The starting design, a 75-residue minibinder, lay along an exposed strand of its target, a cupin 2 conserved barrel domain-containing protein from an Acidimicrobiaceae bacterium. All structures and binding effects described here were computed, not measured.

Target sequence: MVLEPGERSPMHHHEHDYIVVVVEGDHVTVEPLEAGSKSAPVVPGHSVFLRKGGTEVAVNSGAVRYRDVQIELLDS

Starting design: GEKELKPFKIPFTDKDGNENEIIIYVSSYEIPIELVIESIKENLSGIVDEKELNKLLKKVRKRLRKELKKRKKLQ

Predicted structure:
Amino acid sequence: MVLEPGERSPMHHHEHDYIVVVVEGDHVTVEPLEAGSKSAPVVPGHSVFLRKGGTEVAVNSGAVRYRDVQIELLDS
Amino acid sequence: GEKELKPFKIPFTDKDGNENEIIIYVSSYEIPIELVIESIKENLSGIVDEKELNKLLKKVRKRLRKELKKRKKLQ
Repeated sequence: MVLEPGERSPMHHHEHDYIVVVVEGDHVTVEPLEAGSKSAPVVPGHSVFLRKGGTEVAVNSGAVRYRDVQIELLDS
Repeated sequence: GEKELKPFKIPFTDKDGNENEIIIYVSSYEIPIELVIESIKENLSGIVDEKELNKLLKKVRKRLRKELKKRKKLQ
């Protein structure tokens, strides 16, 4: 996924468990459909394992381009 | 966006002996092979034993290097 500063992803649902690997970025905000937003600083190389079932918009709340690699686990 | 590569699937066997697959979504921009490798190693070490994890990482590295080589040809 690639987001310019201030850009928002489409609303999206995760049907599988997945890994997000940050390649570029400094700050991201996640806006879940049914919950409060969470914001955090990020750095290139940061990765996180996330459980399926979430529905959210990702926002580049930083000043530099955000880019990640996403890896889904199909039998999840 | 519109420059995303076709996602590719890589099979693996988990600690319970179940066959599974990962799908990797990478853009046509520079492919960060070692960041992906380290991230898989860190995040899957709890569900894939060391031997199978090493096999998976070799497959991922090989495939990402192949995709990077294709990208260099288009430049």

The binder's second strand paired with the target through backbone hydrogen bonds from Glu21, Ile23 and Tyr25 to target Leu74, Glu72 and Gln70, respectively. The following loop passed target Arg67, and the binder's first helix covered a largely hydrophobic sheet surface including target Ile19, Val21, Phe49, Val69 and Ile71. Below, residues belong to the binder unless assigned to the target. Each mutant was built on and compared with the baseline, the best design up to that point.

Mutant 1 combined Asn20 to Lys, Tyr25 to Phe and Ile40 to His. Predicted affinity decreased sharply, and the complex could not be modelled reliably. Asn20 had hydrogen-bonded to the backbone of target Asp75, and Tyr25 to target Glu72, a bond the Phe side chain cannot make. His also placed a polar ring where helix residue Ile40 had met target Ile71. Any of these may have contributed.

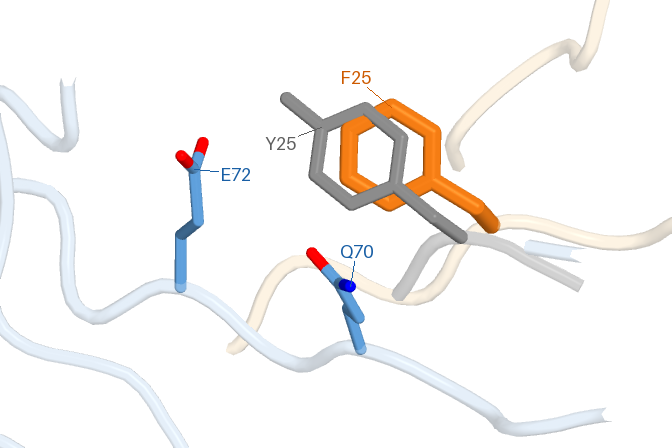
Tyr25 to Phe, overlaid on the baseline pose near target Gln70 and Glu72, with the old side chain gray, the new one orange and target residues blue. Only one of the repeated predictions is pictured each time, with dashes for its possible hydrogen bonds; the text follows the consensus of the predictions, so the two can differ.

Mutant 2, with Glu19 to Leu, Val26 to Trp and Asn43 to Ala, was computed to be highly unfavorable and had no dependable placement. Glu19 had only grazed target Asp75, but Asn43 had hydrogen-bonded from the helix to target Ser47 and the backbone of target Phe49. Ala cannot supply those bonds, and Trp may have been too bulky for the strand position against target Val69.

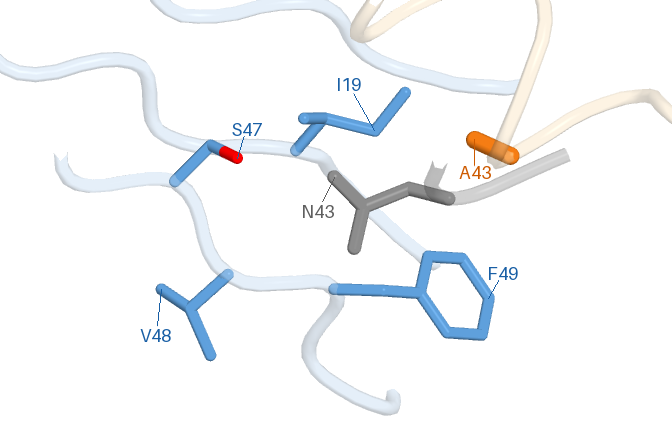
Asn43 to Ala, with target Ile19, Ser47, Val48 and Phe49.

Mutant 3 changed the loop through Ser27 to Trp, Tyr29 to Trp and Pro32 to Tyr. These mutations were predicted to impair binding severely, leaving the binding mode uncertain. Tyr29 had rested against target Val2 and Arg67, and Pro32 against target Val23 and Val69. Adding large rings while removing proline's backbone constraint may have distorted the loop.

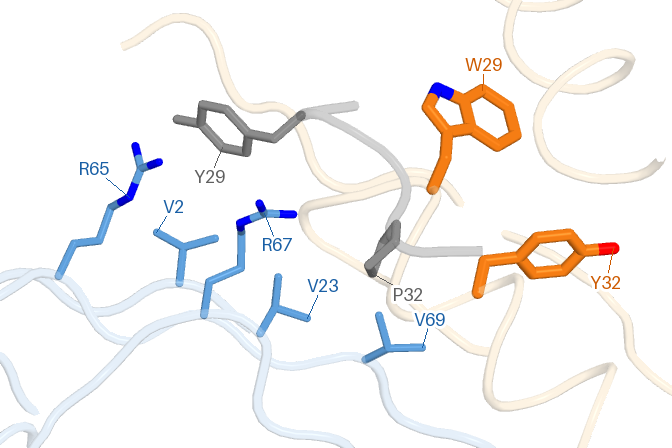
Pro32 to Tyr and Tyr29 to Trp, overlaid on the baseline pose near target Val2, Val23, Arg67 and Val69.

In mutant 4, the helix received Ser39 to Arg, Ile40 to Val and Leu44 to Ile. Predicted affinity fell steeply, with no credible complex. The original residues had touched target Val21, Ile71, and Ile19 and Leu73, respectively. Shortening one hydrophobic side chain and shifting the branch of another could have spoiled the fit, although Arg39 might also have been responsible.

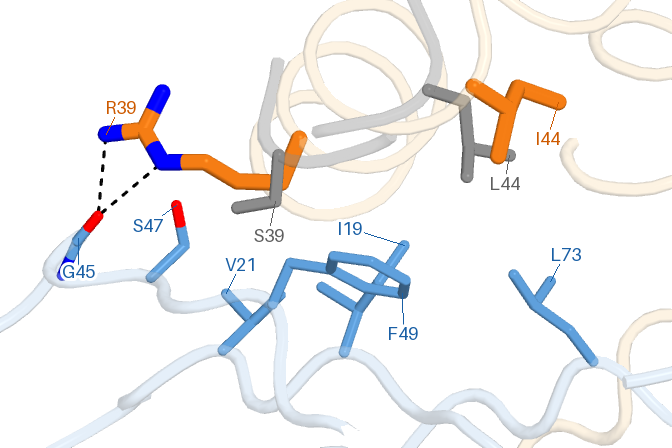
Ser39 to Arg and Leu44 to Ile, with target Ile19, Val21, Phe49 and Leu73.

Mutant 5 carried Ile23 to Val, Tyr29 to Ile and Ser39 to Thr. The set was computed to be strongly unfavorable, and docking was again unresolved. Val offered less side chain to target Leu74, Ile removed the ring beside target Arg67, and Thr brought β-branching, which helices accommodate poorly, next to target Val21. Their effects could not be separated.

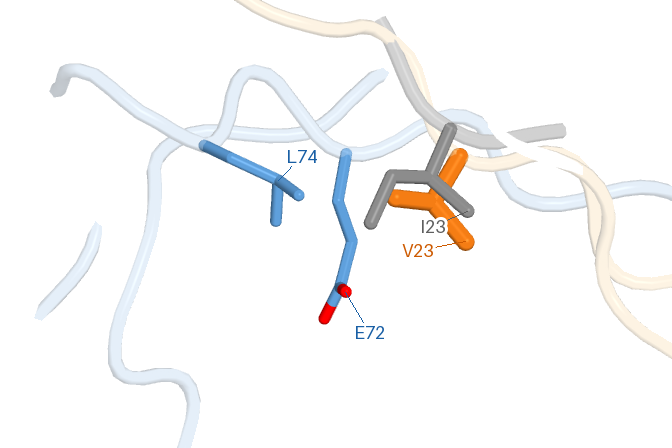
Ile23 to Val, with target Glu72 and Leu74.

Mutant 6 paired Tyr25 to His with Ser39 to Ala, and predicted affinity increased. His25 kept the backbone pairing with target Gln70 and the hydrogen bond to target Glu72, consistent with a polar ring suiting this site. Ala39 still touched target Val21 and may have stabilized the helix. The contacts did not explain the gain, since Tyr29 actually lost its packing with target Val2 and Arg67. This mutant became the baseline.

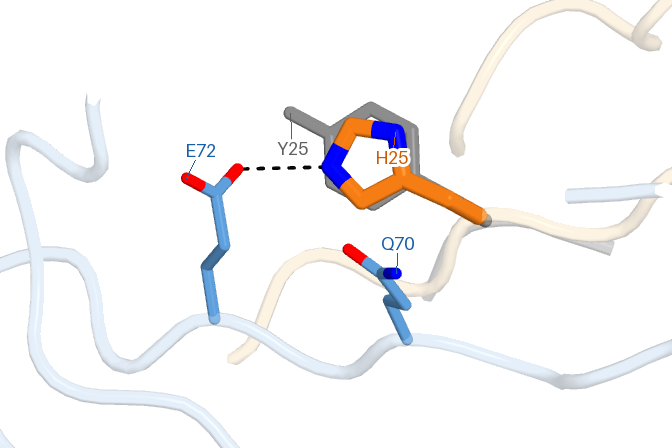
Tyr25 to His, with target Gln70 and Glu72.

Mutant 7 introduced Val36 to Lys, Ile40 to Arg and Asn43 to Ile. A large decrease in affinity was predicted, without a trustworthy structure. Val36 and Ile40 had covered target Val69 and Ile71, where burying positive charges would probably be costly. Ile43 also lacked the amide that had bonded to target Ser47 and Phe49.

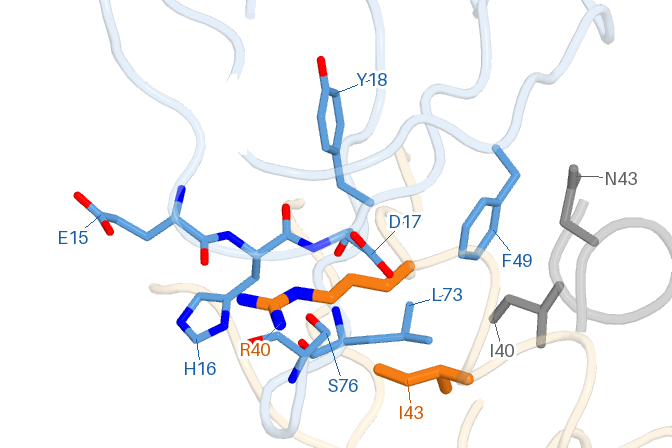
Asn43 to Ile and Ile40 to Arg, overlaid on the baseline pose near target Asp17, Tyr18, Phe49 and Leu73.

Mutant 8, comprising Ile23 to Lys, Glu30 to Asp and Ile47 to Leu, was predicted to improve binding. Lys23 preserved the backbone bond to target Glu72 and the contact with target Leu74, presumably through its aliphatic stem. Asp30 formed a salt bridge with target Arg67 in place of a backbone hydrogen bond, a plausible source of the gain. In the helix, Leu47 only brushed target Phe49, against which Ile had packed. All three mutations entered the baseline.

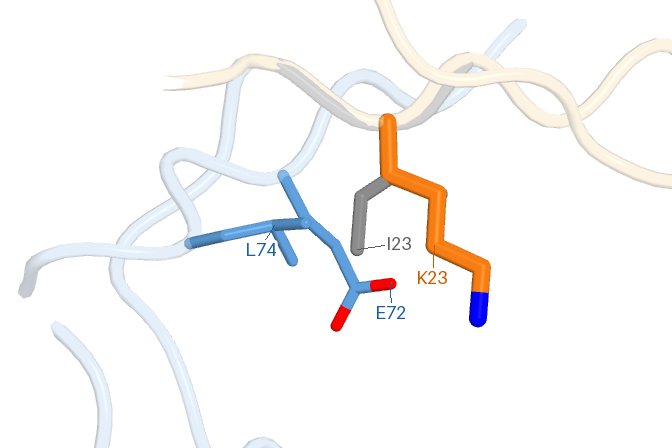
Ile23 to Lys, with target Glu72 and Leu74.

Mutant 9 combined Ser27 to Val and Ala39 to Thr, and predicted affinity dropped substantially. Val27 gave up serine's hydrogen bond to the backbone of target Met1 and lay against target Val2 and Arg67 instead. Thr39 remained on target Val21, but hydrogen bonds from Ser28 to target Arg67 and from Glu42 to target Ser47 disappeared. As in mutant 5, Thr may have suited the helix poorly.

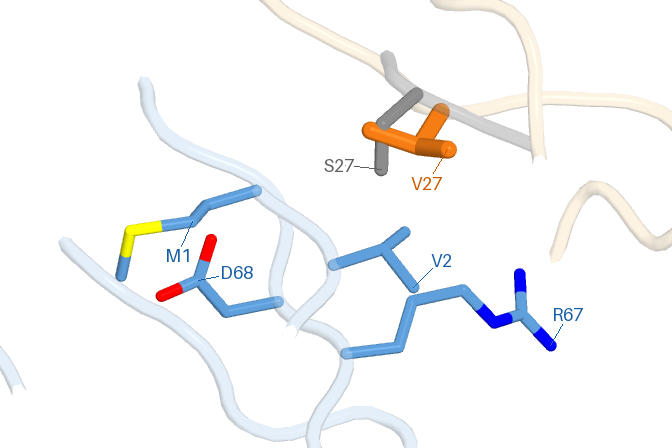
Ser27 to Val, with target Met1, Val2, Arg67 and Asp68.

Mutant 10 contained Lys23 to Glu, Ser27 to Ala and Val36 to Ile. Predicted affinity was essentially unchanged, and the baseline was kept. Glu23 maintained strand pairing despite bringing like charge near target Glu72. Ala27 touched target Met1 without the hydrogen bond, and Ile36 stayed on target Val69. Added contacts from Ile22 to target Leu73, and from Val26 and Pro32 to target Val69, may have offset the polar penalties.

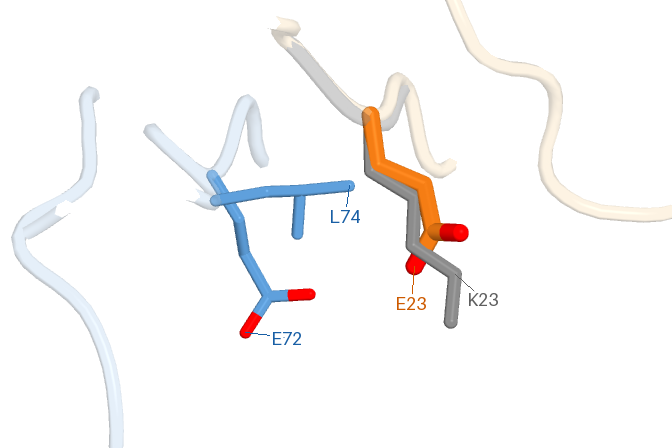
Lys23 to Glu, with target Glu72 and Leu74.

Mutant 11, with Lys9 to Tyr, Ile22 to His and Ser28 to Tyr, was predicted to impair binding markedly. First-strand Tyr9 still met target Leu74, and Tyr28 traded a hydrogen bond with target Arg67 for one with target Arg65. His22, however, set a polar ring against hydrophobic target Ile71 and Leu73, and His25 lost its side-chain contacts with target Gln70 and Glu72. The paired strand may therefore have fitted less well.

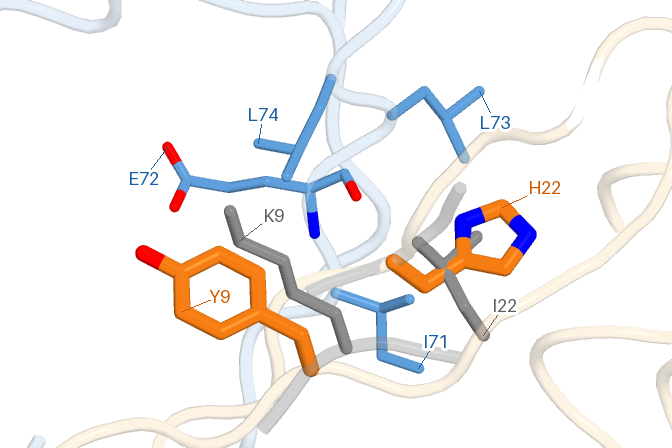
Ile22 to His and Lys9 to Tyr, with target Ile71, Glu72, Leu73 and Leu74.

For mutant 12, the mutations were Glu19 to Tyr, Ile24 to Thr and Pro32 to Val. They were computed to be very unfavorable and yielded no reliable arrangement of the chains. Glu19 had been peripheral, so likelier causes were the smaller, polar Thr24 against target Ile71 or the loss of the rigid proline beside target Val23.

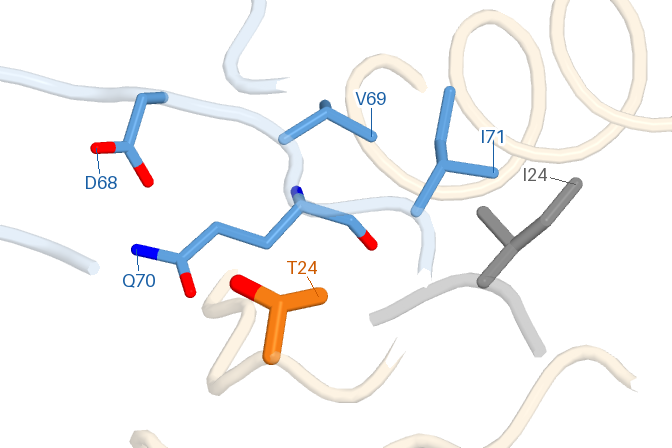
Ile24 to Thr, overlaid on the baseline pose near target Val69, Gln70 and Ile71.

Mutant 13 joined Lys23 to His with Asp30 to Val. Predicted affinity decreased greatly. His23 retained its contacts and added a hydrogen bond to target Glu72, whereas Val30 abandoned the salt bridge with target Arg67 and made no persistent contact. This suggested that the loop's acidic residue mattered more than the extra bond on the strand.

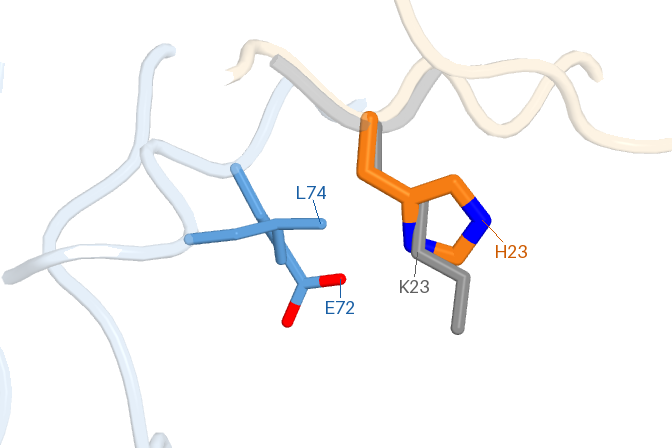
Lys23 to His, with target Glu72 and Leu74.

Mutant 14 brought together Ser27 to Pro, Ile31 to Val and Ala39 to Lys, a combination computed to be favorable. Pro27 moved from target Met1 to target Val2, Arg67 and Asp68, perhaps stiffening the loop, while the smaller Val31 largely withdrew from target Val23 and Val69. Lys39 extended over target Val21 and Ser47 and hydrogen-bonded to the backbone of target Gly45. The binder's N-terminus also engaged, with Lys3 forming a salt bridge to target Glu7 and Glu4 bonding to the backbone of target Met1. All three mutations were carried forward as the baseline.

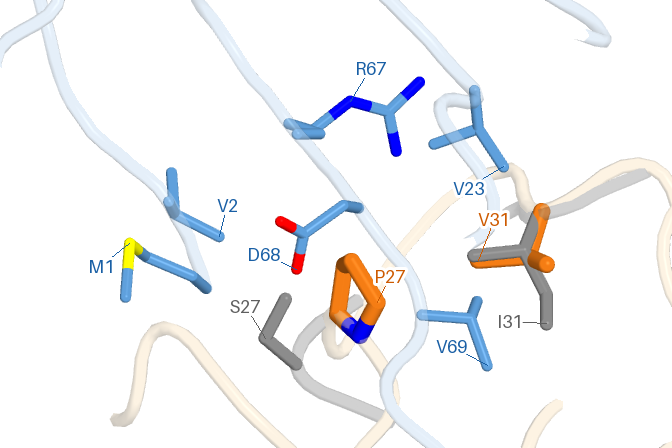
Ser27 to Pro and Ile31 to Val, with target Met1, Val2, Val23, Arg67, Asp68 and Val69.

Mutant 15 carried Lys3 to Ser, Val26 to Phe and Asp30 to Ile, and was predicted to bind far more weakly. Ser3 lost target Val2 and Glu7, and Phe26 reached no partner beyond target Val69. Ile30 touched target Arg67, but the backbone hydrogen bonds from positions 29 and 30 to that residue vanished. Losing these polar links probably outweighed the added hydrophobic bulk.

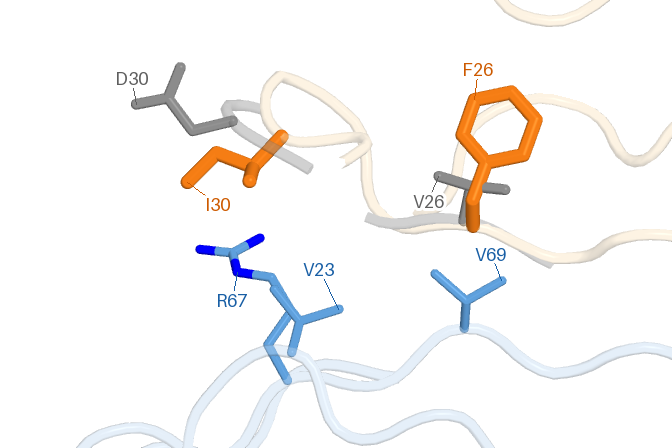
Asp30 to Ile and Val26 to Phe, with target Val23, Arg67 and Val69.

In mutant 16, Glu4 to Trp and Ile24 to Trp decreased predicted affinity. Trp24 spread from target Ile71 onto target Val69, and Trp4 lay against target Met1 and Val2. However, Glu4's hydrogen bond and the salt bridge between Lys3 and target Glu7 were lost, and the broader packing apparently did not compensate.

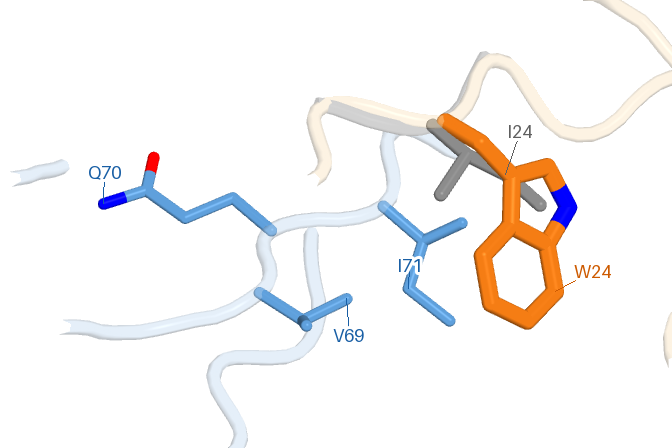
Ile24 to Trp, with target Val69, Gln70 and Ile71.

Mutant 17 combined Glu19 to Asp and Pro27 to Lys, which were predicted to impair binding considerably. Asp19 made only marginal contact with target Asp75. Lys27 touched target Met1 instead of target Val2, Arg67 and Asp68, and Lys3 and Glu4 lost their target contacts even as Asp30 regained its salt bridge with target Arg67. Proline may thus have helped position the binder's N-terminus.

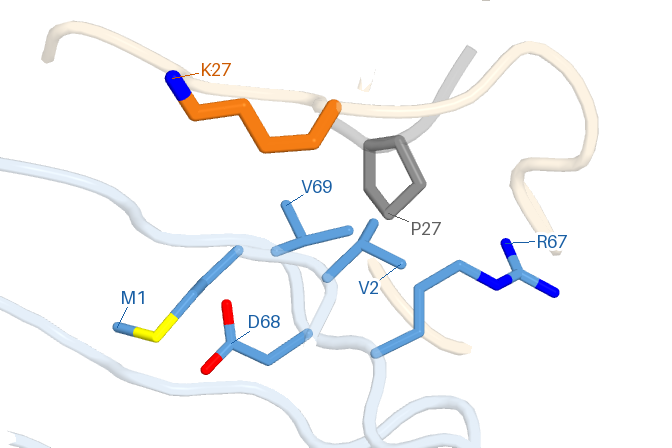
Pro27 to Lys, with target Met1, Val2, Arg67, Asp68 and Val69.

The best design overall was mutant 14, with a confidently modelled interface and much higher predicted affinity than the starting design. It carried Ile23 to Lys, Tyr25 to His, Ser27 to Pro, Glu30 to Asp, Ile31 to Val, Ser39 to Lys and Ile47 to Leu.

Final design: GEKELKPFKIPFTDKDGNENEIKIHVPSYDVPIELVIEKIKENLSGLVDEKELNKLLKKVRKRLRKELKKRKKLQ

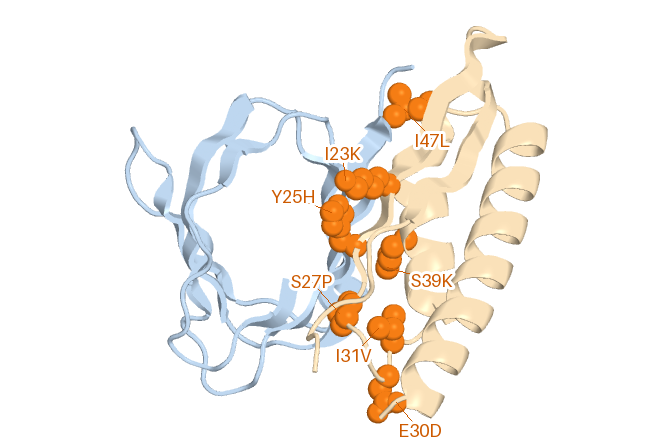
The final complex, with the target pale blue, the binder pale orange and side chains differing from the start as orange spheres.

Because mutations were always combined, the preferences at individual positions remained inferences. The predictions favored a strand paired through positions 21, 23 and 25 with target Leu74, Glu72 and Gln70, with a hydrogen-bonding ring at 25 and a side chain at 23, such as Lys, able to reach target Leu74. They favored aliphatic residues at 22, 24, 26, 36, 40 and 44 over target Ile19, Val69, Ile71 and Leu73. Around this core, the preferred arrangement had Asn43 bonding to target Ser47 and Phe49, Lys39 reaching target Gly45, Pro27 and an acidic residue at 30 beside target Arg67, Pro32 on target Val23, and Lys3 and Glu4 engaging the target's N-terminal segment. Changes to avoid, according to the predictions, were polar or charged residues in the hydrophobic core, large aromatics at 24 or 26, Thr at 39, and hydrophobic replacements at 30 or 43.